The binder covered a surface made of helices, with adjoining strands and loops, on a winged helix-turn-helix transcriptional regulator from the TACK group. Positively charged side chains lay across this surface, among small residues, a glutamine and a tyrosine.

Target sequence: MPCGRRSTRKEKPVEGGKEGAKLDDLSKKILDTMKKLGKPVKCGDIAKELGVPVQQVTGKMRSLMKSGLVKKGEGGTYTLA

The binder was a nanobody (VHH), with the starting sequence: QVQLVESGGGLVQAGGSLRLSCAASRSTITPLIMGWYRQAPGKQRELVADIDIGGDTMYADSVKGRFTIARDNAKNTAYLQMNSLKPEDTAVYYCNAEFDDPDIGELWGQGTQVTVSS

Folding the sequences together gives this model.
Amino acid sequence: MPCGRRSTRKEKPVEGGKEGAKLDDLSKKILDTMKKLGKPVKCGDIAKELGVPVQQVTGKMRSLMKSGLVKKGEGGTYTLA
Amino acid sequence: QVQLVESGGGLVQAGGSLRLSCAASRSTITPLIMGWYRQAPGKQRELVADIDIGGDTMYADSVKGRFTIARDNAKNTAYLQMNSLKPEDTAVYYCNAEFDDPDIGELWGQGTQVTVSS
Repeated sequence: MPCGRRSTRKEKPVEGGKEGAKLDDLSKKILDTMKKLGKPVKCGDIAKELGVPVQQVTGKMRSLMKSGLVKKGEGGTYTLA
Repeated sequence: QVQLVESGGGLVQAGGSLRLSCAASRSTITPLIMGWYRQAPGKQRELVADIDIGGDTMYADSVKGRFTIARDNAKNTAYLQMNSLKPEDTAVYYCNAEFDDPDIGELWGQGTQVTVSS
């Protein structure tokens, strides 16, 4: 029987529960950017600020909305909840 | 001038299906997000489904497994396939599109009535 170790790399274990899922680095940067700007922002504005593709921001923003951390504003903008 | 051109909708019996379409006409810019919200009399407008430019989808819990949203980026068009319709799905359905463009921002359709009879 193996001594309880593996020589090959494995995928990381599942992180905490999905409802209490920890924020990844991009989501934290999005929230910090929104806090810094202090006004309703579009995903494109955040993408420019962070230097990332806008599609990554749209995905995270919608997840943050579902989590209740952001809300949709007018004109395609988002605000902190 | 960019406009959302909606089609589909109407009257259908419970258990039936409808397909909504929404095109961002005259736009050379692909919308970041397209989707539908709905509003029944006396209720607040609620998200039904949306789809982002990369094809990632979100659905309201009440429609999961019955509705499917898709988009054709070459035509700047989204489609909402609504199957297994229930009377509680009766509402005005509004197309929504969000753009990465400072002048456009966000557009709403005029609304399409969907009525599901028992």

Residues are numbered sequentially along each chain, not by an antibody scheme. Every structure and every effect on binding described here came from computation, and none was measured.

At the outset, the binder's CDR1 and CDR2 loops faced the helical stretch bearing target V54, Q55, T58, R62 and K66, while CDR3 reached target K42, K72, G75, G76 and Y78. Each mutant was made from, and compared with, the best design so far, called the template.

## Mutant 1: G54L

Binder G54, in CDR2, had no lasting contact with the target. With leucine in its place, predicted affinity increased, and the mutant became the template. L54 rested against target Q55, probably adding buried surface where glycine offered none. Nearby, target T58 exchanged its contact with binder L32 for one with I33.

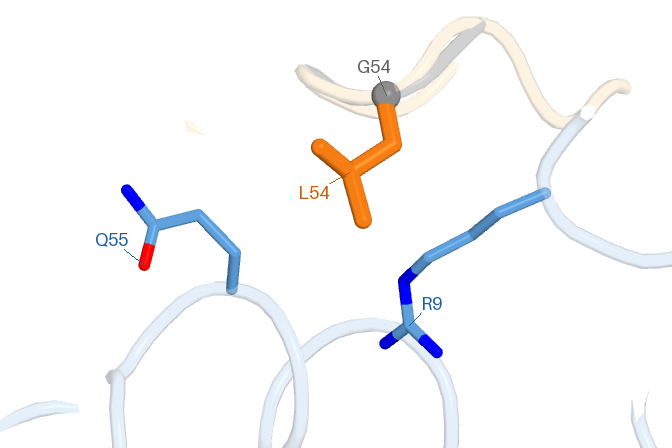
G54L near target R9 and Q55, with the old binder laid onto the new pose; the old side chain is gray, the new one orange and the target's residues blue. Throughout, dashed lines are the polar contacts of just the one model drawn; the text counts only contacts that most of the models share.

## Mutant 2: D56N

In CDR2, D56 held target R62 through a salt bridge and a backbone hydrogen bond. The neutral asparagine ranked worse and was not kept. The hydrogen bond survived, but the salt bridge did not. In this template, that loss apparently outweighed new contacts from binder Y37 to target K72 and binder E106 to target G76.

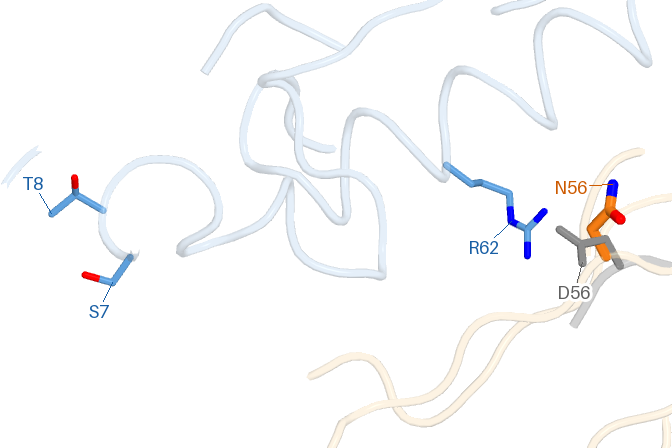
D56N with target S7, T8 and R62.

## Mutant 3: I33T

The CDR1 residue I33 lay against target T58 and R62. Threonine was predicted to impair binding severely, and the template stayed. No reliable binding pose emerged, but a hydroxyl may be poorly suited to a site beside the hydrocarbon stem of the arginine.

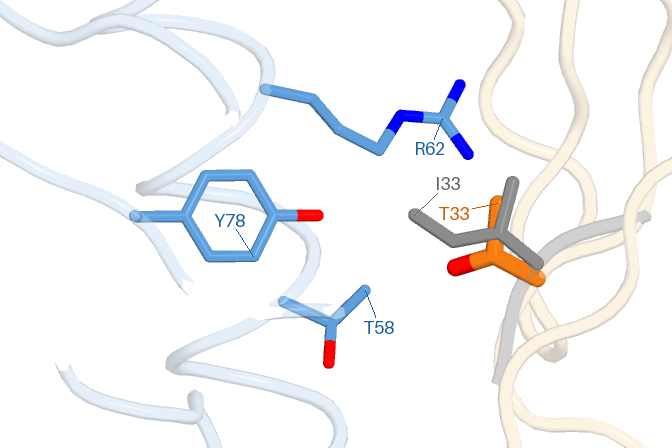
I33T with target T58, R62 and Y78.

## Mutant 4: I33V

The same isoleucine, touching target T58 and R62, was shortened to valine. This mutant ranked better and was carried forward. V33 retained only the R62 contact, and binder E98 ceased to touch target G76, so the contacts did not explain the gain. Valine and threonine are nearly identical in shape, which suggested that nonpolar character mattered here.

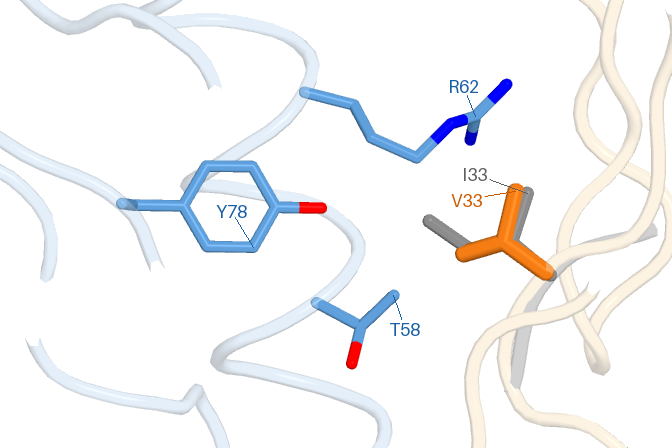
I33V with target T58, R62 and Y78.

## Mutant 5: V33Y

Tyrosine replaced V33, which leaned on target R62. Predicted affinity decreased sharply, and valine remained. The complex could not be modelled with confidence; the aromatic ring was probably too large for a space that accommodated valine or isoleucine.

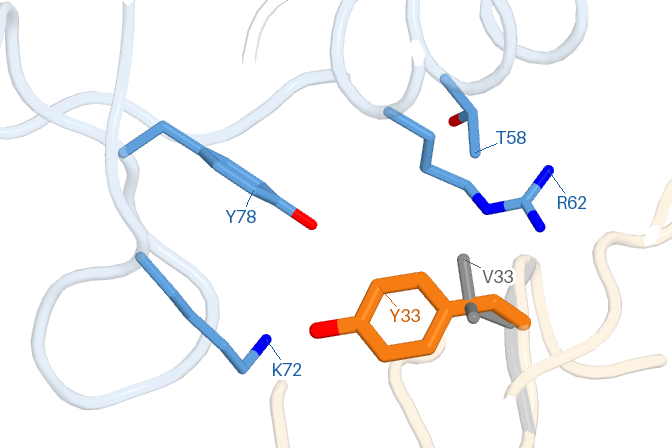
V33Y laid onto the earlier design's pose, with target T58, R62, K72 and Y78.

## Mutant 6: L32I

L32 of CDR1, in contact with target V54, was exchanged for its isomer. The mutant ranked far worse and was dropped. Its pose was too uncertain to supply an explanation, although branching closer to the backbone could have altered the fit or the loop's shape.

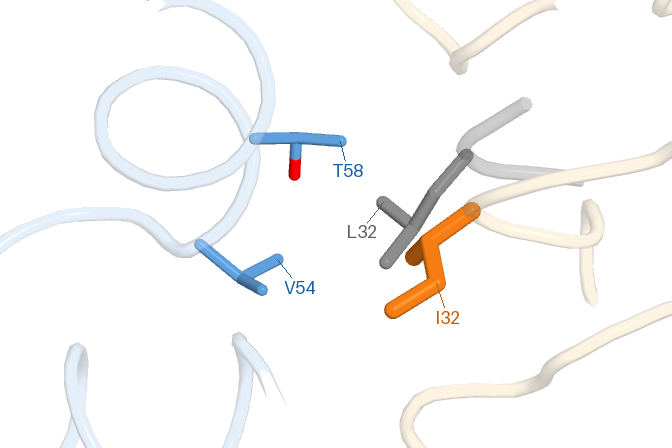
L32I with target V54 and T58.

## Mutant 7: D52R/D56G

Both CDR2 aspartates engaged target R62, D52 by packing and a salt bridge, and D56 at this stage by a backbone hydrogen bond. Replacing them with arginine and glycine was expected to reduce affinity greatly, and neither mutation was kept. No dependable pose was found. Repulsion between the arginines or a loosened loop was plausible, but the two effects could not be separated.

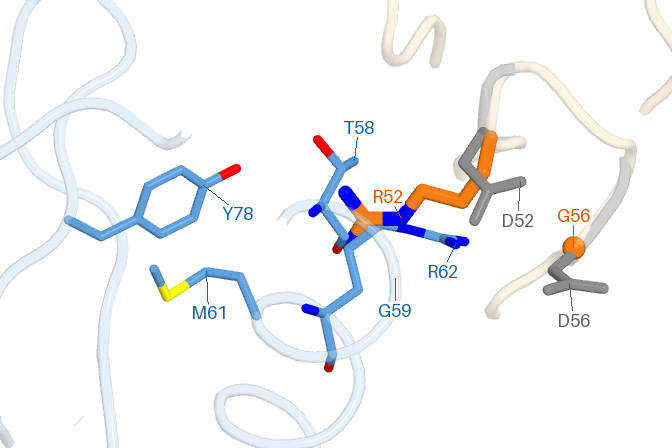
D52R/D56G laid onto the earlier design's pose, with target T58, G59, M61, R62 and Y78.

## Mutant 8: D50Y

Binder D50, also in CDR2, formed a salt bridge with target R62. Tyrosine brought a large decrease in predicted affinity and was discarded. The binder's placement became uncertain, perhaps because a compact counter-charge had given way to a bulky neutral ring.

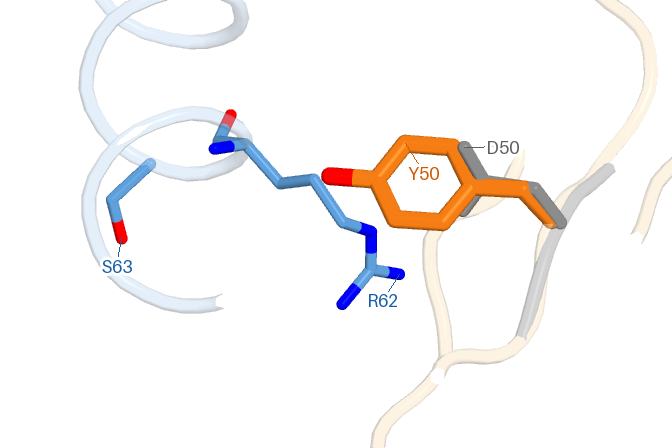
D50Y laid onto the earlier design's pose, with target R62 and S63.

## Mutant 9: I51P/E98Q

I51 in CDR2 only grazed target R62, whereas E98 in CDR3 paired with the charge of target K72 and both touched and hydrogen-bonded to Y78. The double mutant ranked far worse, leaving the template unchanged. It gave no trustworthy pose. Proline might have distorted the backbone, and glutamine removed a charge, but neither could be blamed alone.

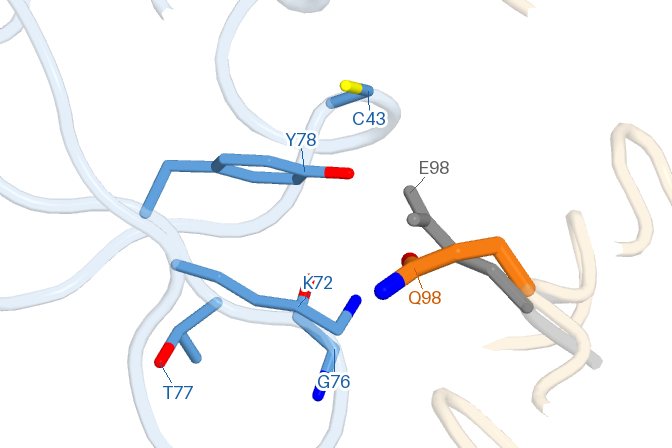
E98Q laid onto the earlier design's pose, with target C43, K72, G76, T77 and Y78.

## Mutant 10: D56N/N96T

D56 made its backbone hydrogen bond to target R62, while N96 in CDR3 scarcely reached target K72. Together, asparagine and threonine were predicted to improve binding, and both entered the template.

N56 settled against target G59 and R62, and T96 had no persistent partner. Binder D52 left R62 and hydrogen-bonded to target T58, binder D50 added a salt bridge to K72, and binder L32 regained T58, while binder M58 lost R62. This rearrangement may have underlain the gain. Since D56N alone had ranked worse in an earlier template, its effect seemed to depend on context.

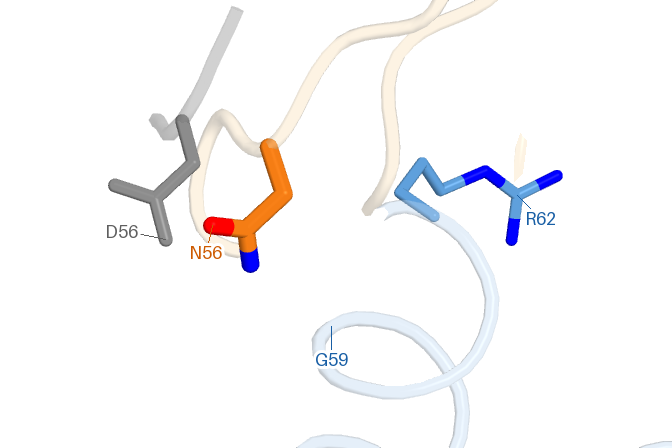
D56N with target G59 and R62.

## Mutant 11: N56D/I104L

N56, lying against target G59 and R62, reverted to aspartate, and leucine replaced I104, a CDR3 residue in marginal contact with target K42. Predicted affinity decreased, so the pair was set aside.

L104 found no stable contact. Binder D56 and D52 both formed salt bridges with R62 again, but the binder lost the contacts of L32 with target T58, V33 with R62 and D50 with K72. More salt bridges to one arginine apparently did not ensure a better interface, though I104L may have contributed.

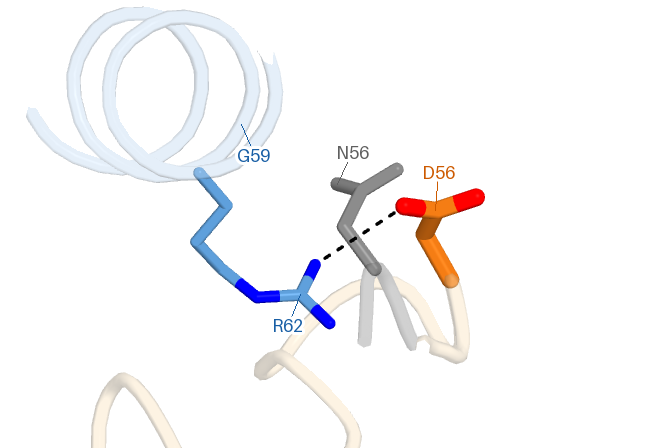
N56D with target G59 and R62.

## Mutant 12: E106D

E106 in CDR3 formed a salt bridge with target K72 and lay across G75 and G76. Shortening it to aspartate was expected to reduce affinity substantially, and glutamate stayed. No pose could be assigned reliably. Because the charge was conserved, the side chain's reach was probably what mattered.

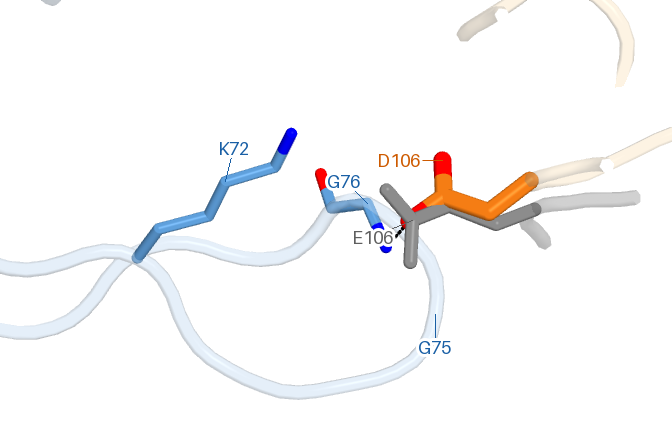
E106D with target K72, G75 and G76.

## Mutant 13: D52H

Binder D52 now touched target T58 and hydrogen-bonded both to it and to the backbone of G59. Histidine ranked far worse and was rejected. The model left the new contacts unresolved, but a ring would be unlikely to reproduce the close hydrogen bonds of a small carboxylate.

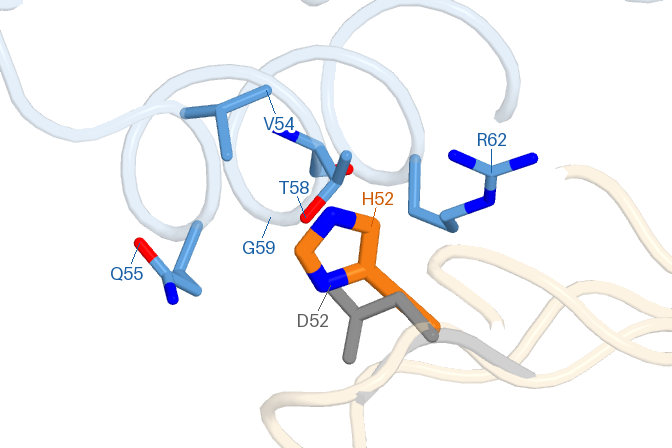
D52H laid onto the earlier design's pose, with target V54, Q55, T58, G59 and R62.

## Mutant 14: D52M

Methionine was next placed at the same position, where aspartate bonded to target T58 and G59. It was predicted to impair binding strongly, and D52 was retained. The binding geometry was again uncertain. A long nonpolar chain presumably could not replace the short polar links to the helix.

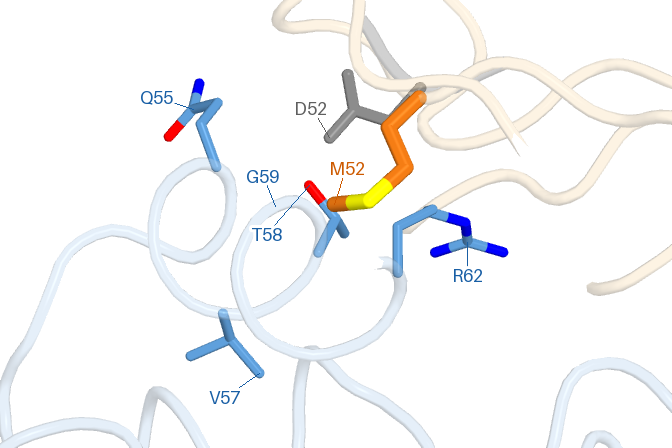
D52M laid onto the earlier design's pose, with target Q55, V57, T58, G59 and R62.

## Mutant 15: I53T

I53 in CDR2 sat against target Q55. Threonine was expected to enhance affinity, and this mutant became the template. T53 only brushed Q55, so added contact did not account for the result. A smaller, polar side chain may simply have suited the neighbourhood of the glutamine.

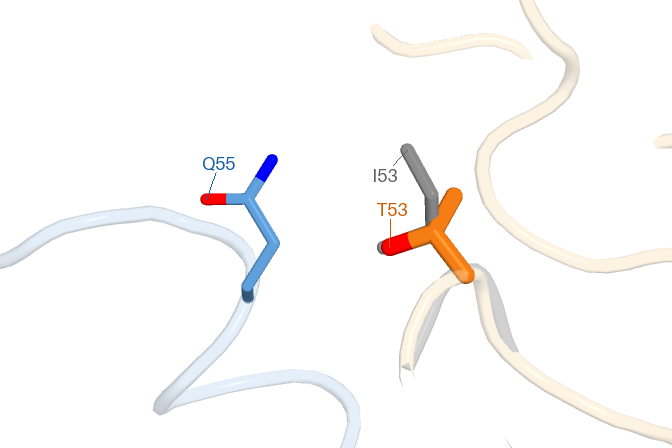
I53T with target Q55.

## Mutant 16: D50Q

By this point, binder D50 made salt bridges to both target R62 and K72. With glutamine, predicted affinity fell steeply, and the mutation was not adopted. No convincing pose was obtained. An amide can form hydrogen bonds, but it probably could not stand in for a negative charge between two basic residues.

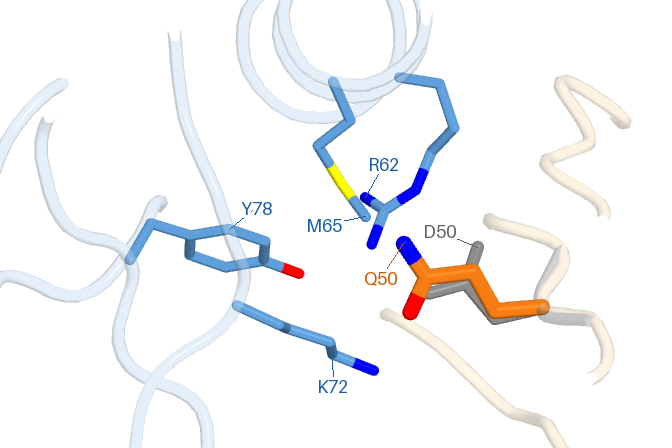
D50Q laid onto the earlier design's pose, with target R62, M65, K72 and Y78.

## Mutant 17: D100F

D100 in CDR3 made only glancing contact with target G44 and V54. The phenylalanine mutant ranked worse, and aspartate was kept. F100 did pack against target G44, K48 and V54, so the contacts alone did not explain the decline. Losing a negative charge near a basic surface may have cost more than the ring supplied.

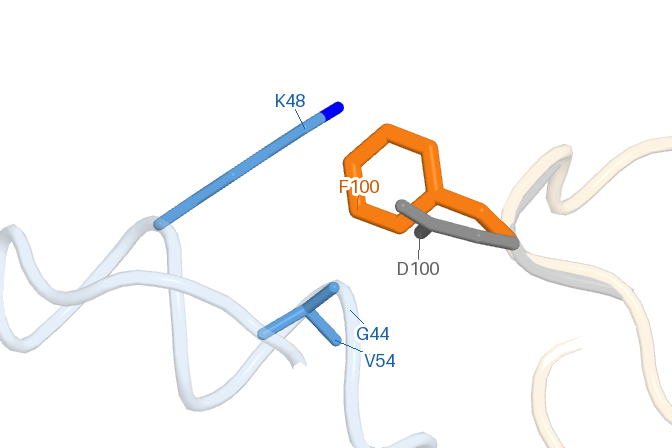
D100F with target G44, K48 and V54.

## Mutant 18: D50Y

Tyrosine again replaced D50, which this time bridged target R62 and K72. The mutation was predicted to impair binding markedly, and the template stood. The pose was unreliable, as with both earlier replacements here, consistent with a need for a compact acidic side chain.

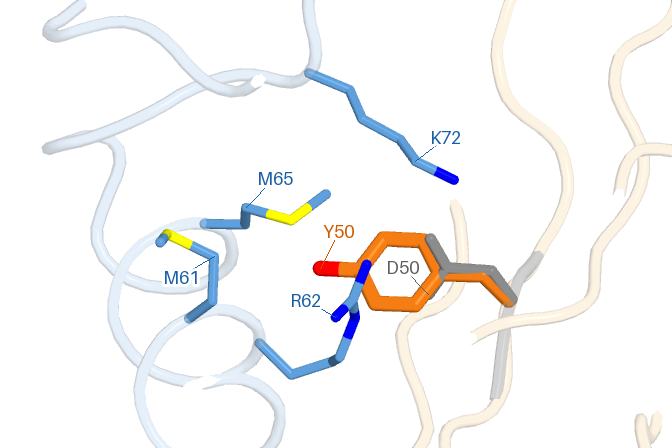
D50Y laid onto the earlier design's pose, with target M61, R62, M65 and K72.

## The resulting design

Mutant 15 was the best design overall. It carried I33V/I53T/G54L/D56N/N96T, ranked far better than the starting nanobody, and had a confidently predicted interface.

Final sequence: QVQLVESGGGLVQAGGSLRLSCAASRSTITPLVMGWYRQAPGKQRELVADIDTLGNTMYADSVKGRFTIARDNAKNTAYLQMNSLKPEDTAVYYCTAEFDDPDIGELWGQGTQVTVSS

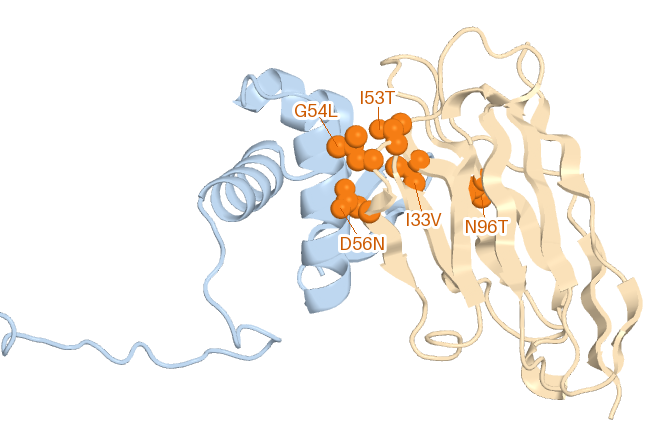
The whole final complex, with the target pale blue, the binder pale orange and the side chains that differ from the start as orange spheres.

## What the target favored

The predictions favored precisely placed acidic side chains. Binder D50 paired with target R62 and K72, and binder D52 hydrogen-bonded to target T58 and the G59 backbone. Binder E106 appeared to need its full length to meet target K72 while covering G75 and G76. Binder E98 engaged target G76 and Y78, although it was never varied alone.

Around these charges, the models preferred nonpolar side chains of particular shapes: leucine at binder position 32 against target V54 and T58, valine at 33 against R62, and leucine at 54 against Q55. Threonine was preferred to isoleucine at 53. Binder N56, beside target G59, was favored only in the mutant that also introduced T96. Binder M58, against target M65 and K66, and the backbone of binder T57, bonded to K66, completed the interface but were not tested.

The predictions argued against neutral or bulky replacements at binder positions 50 and 52, a polar or aromatic residue at 33, isoleucine at 32, phenylalanine at 100 and a shorter acid at 106. On this surface, they favored an exact fit of charge, length and branching over simply adding contacts.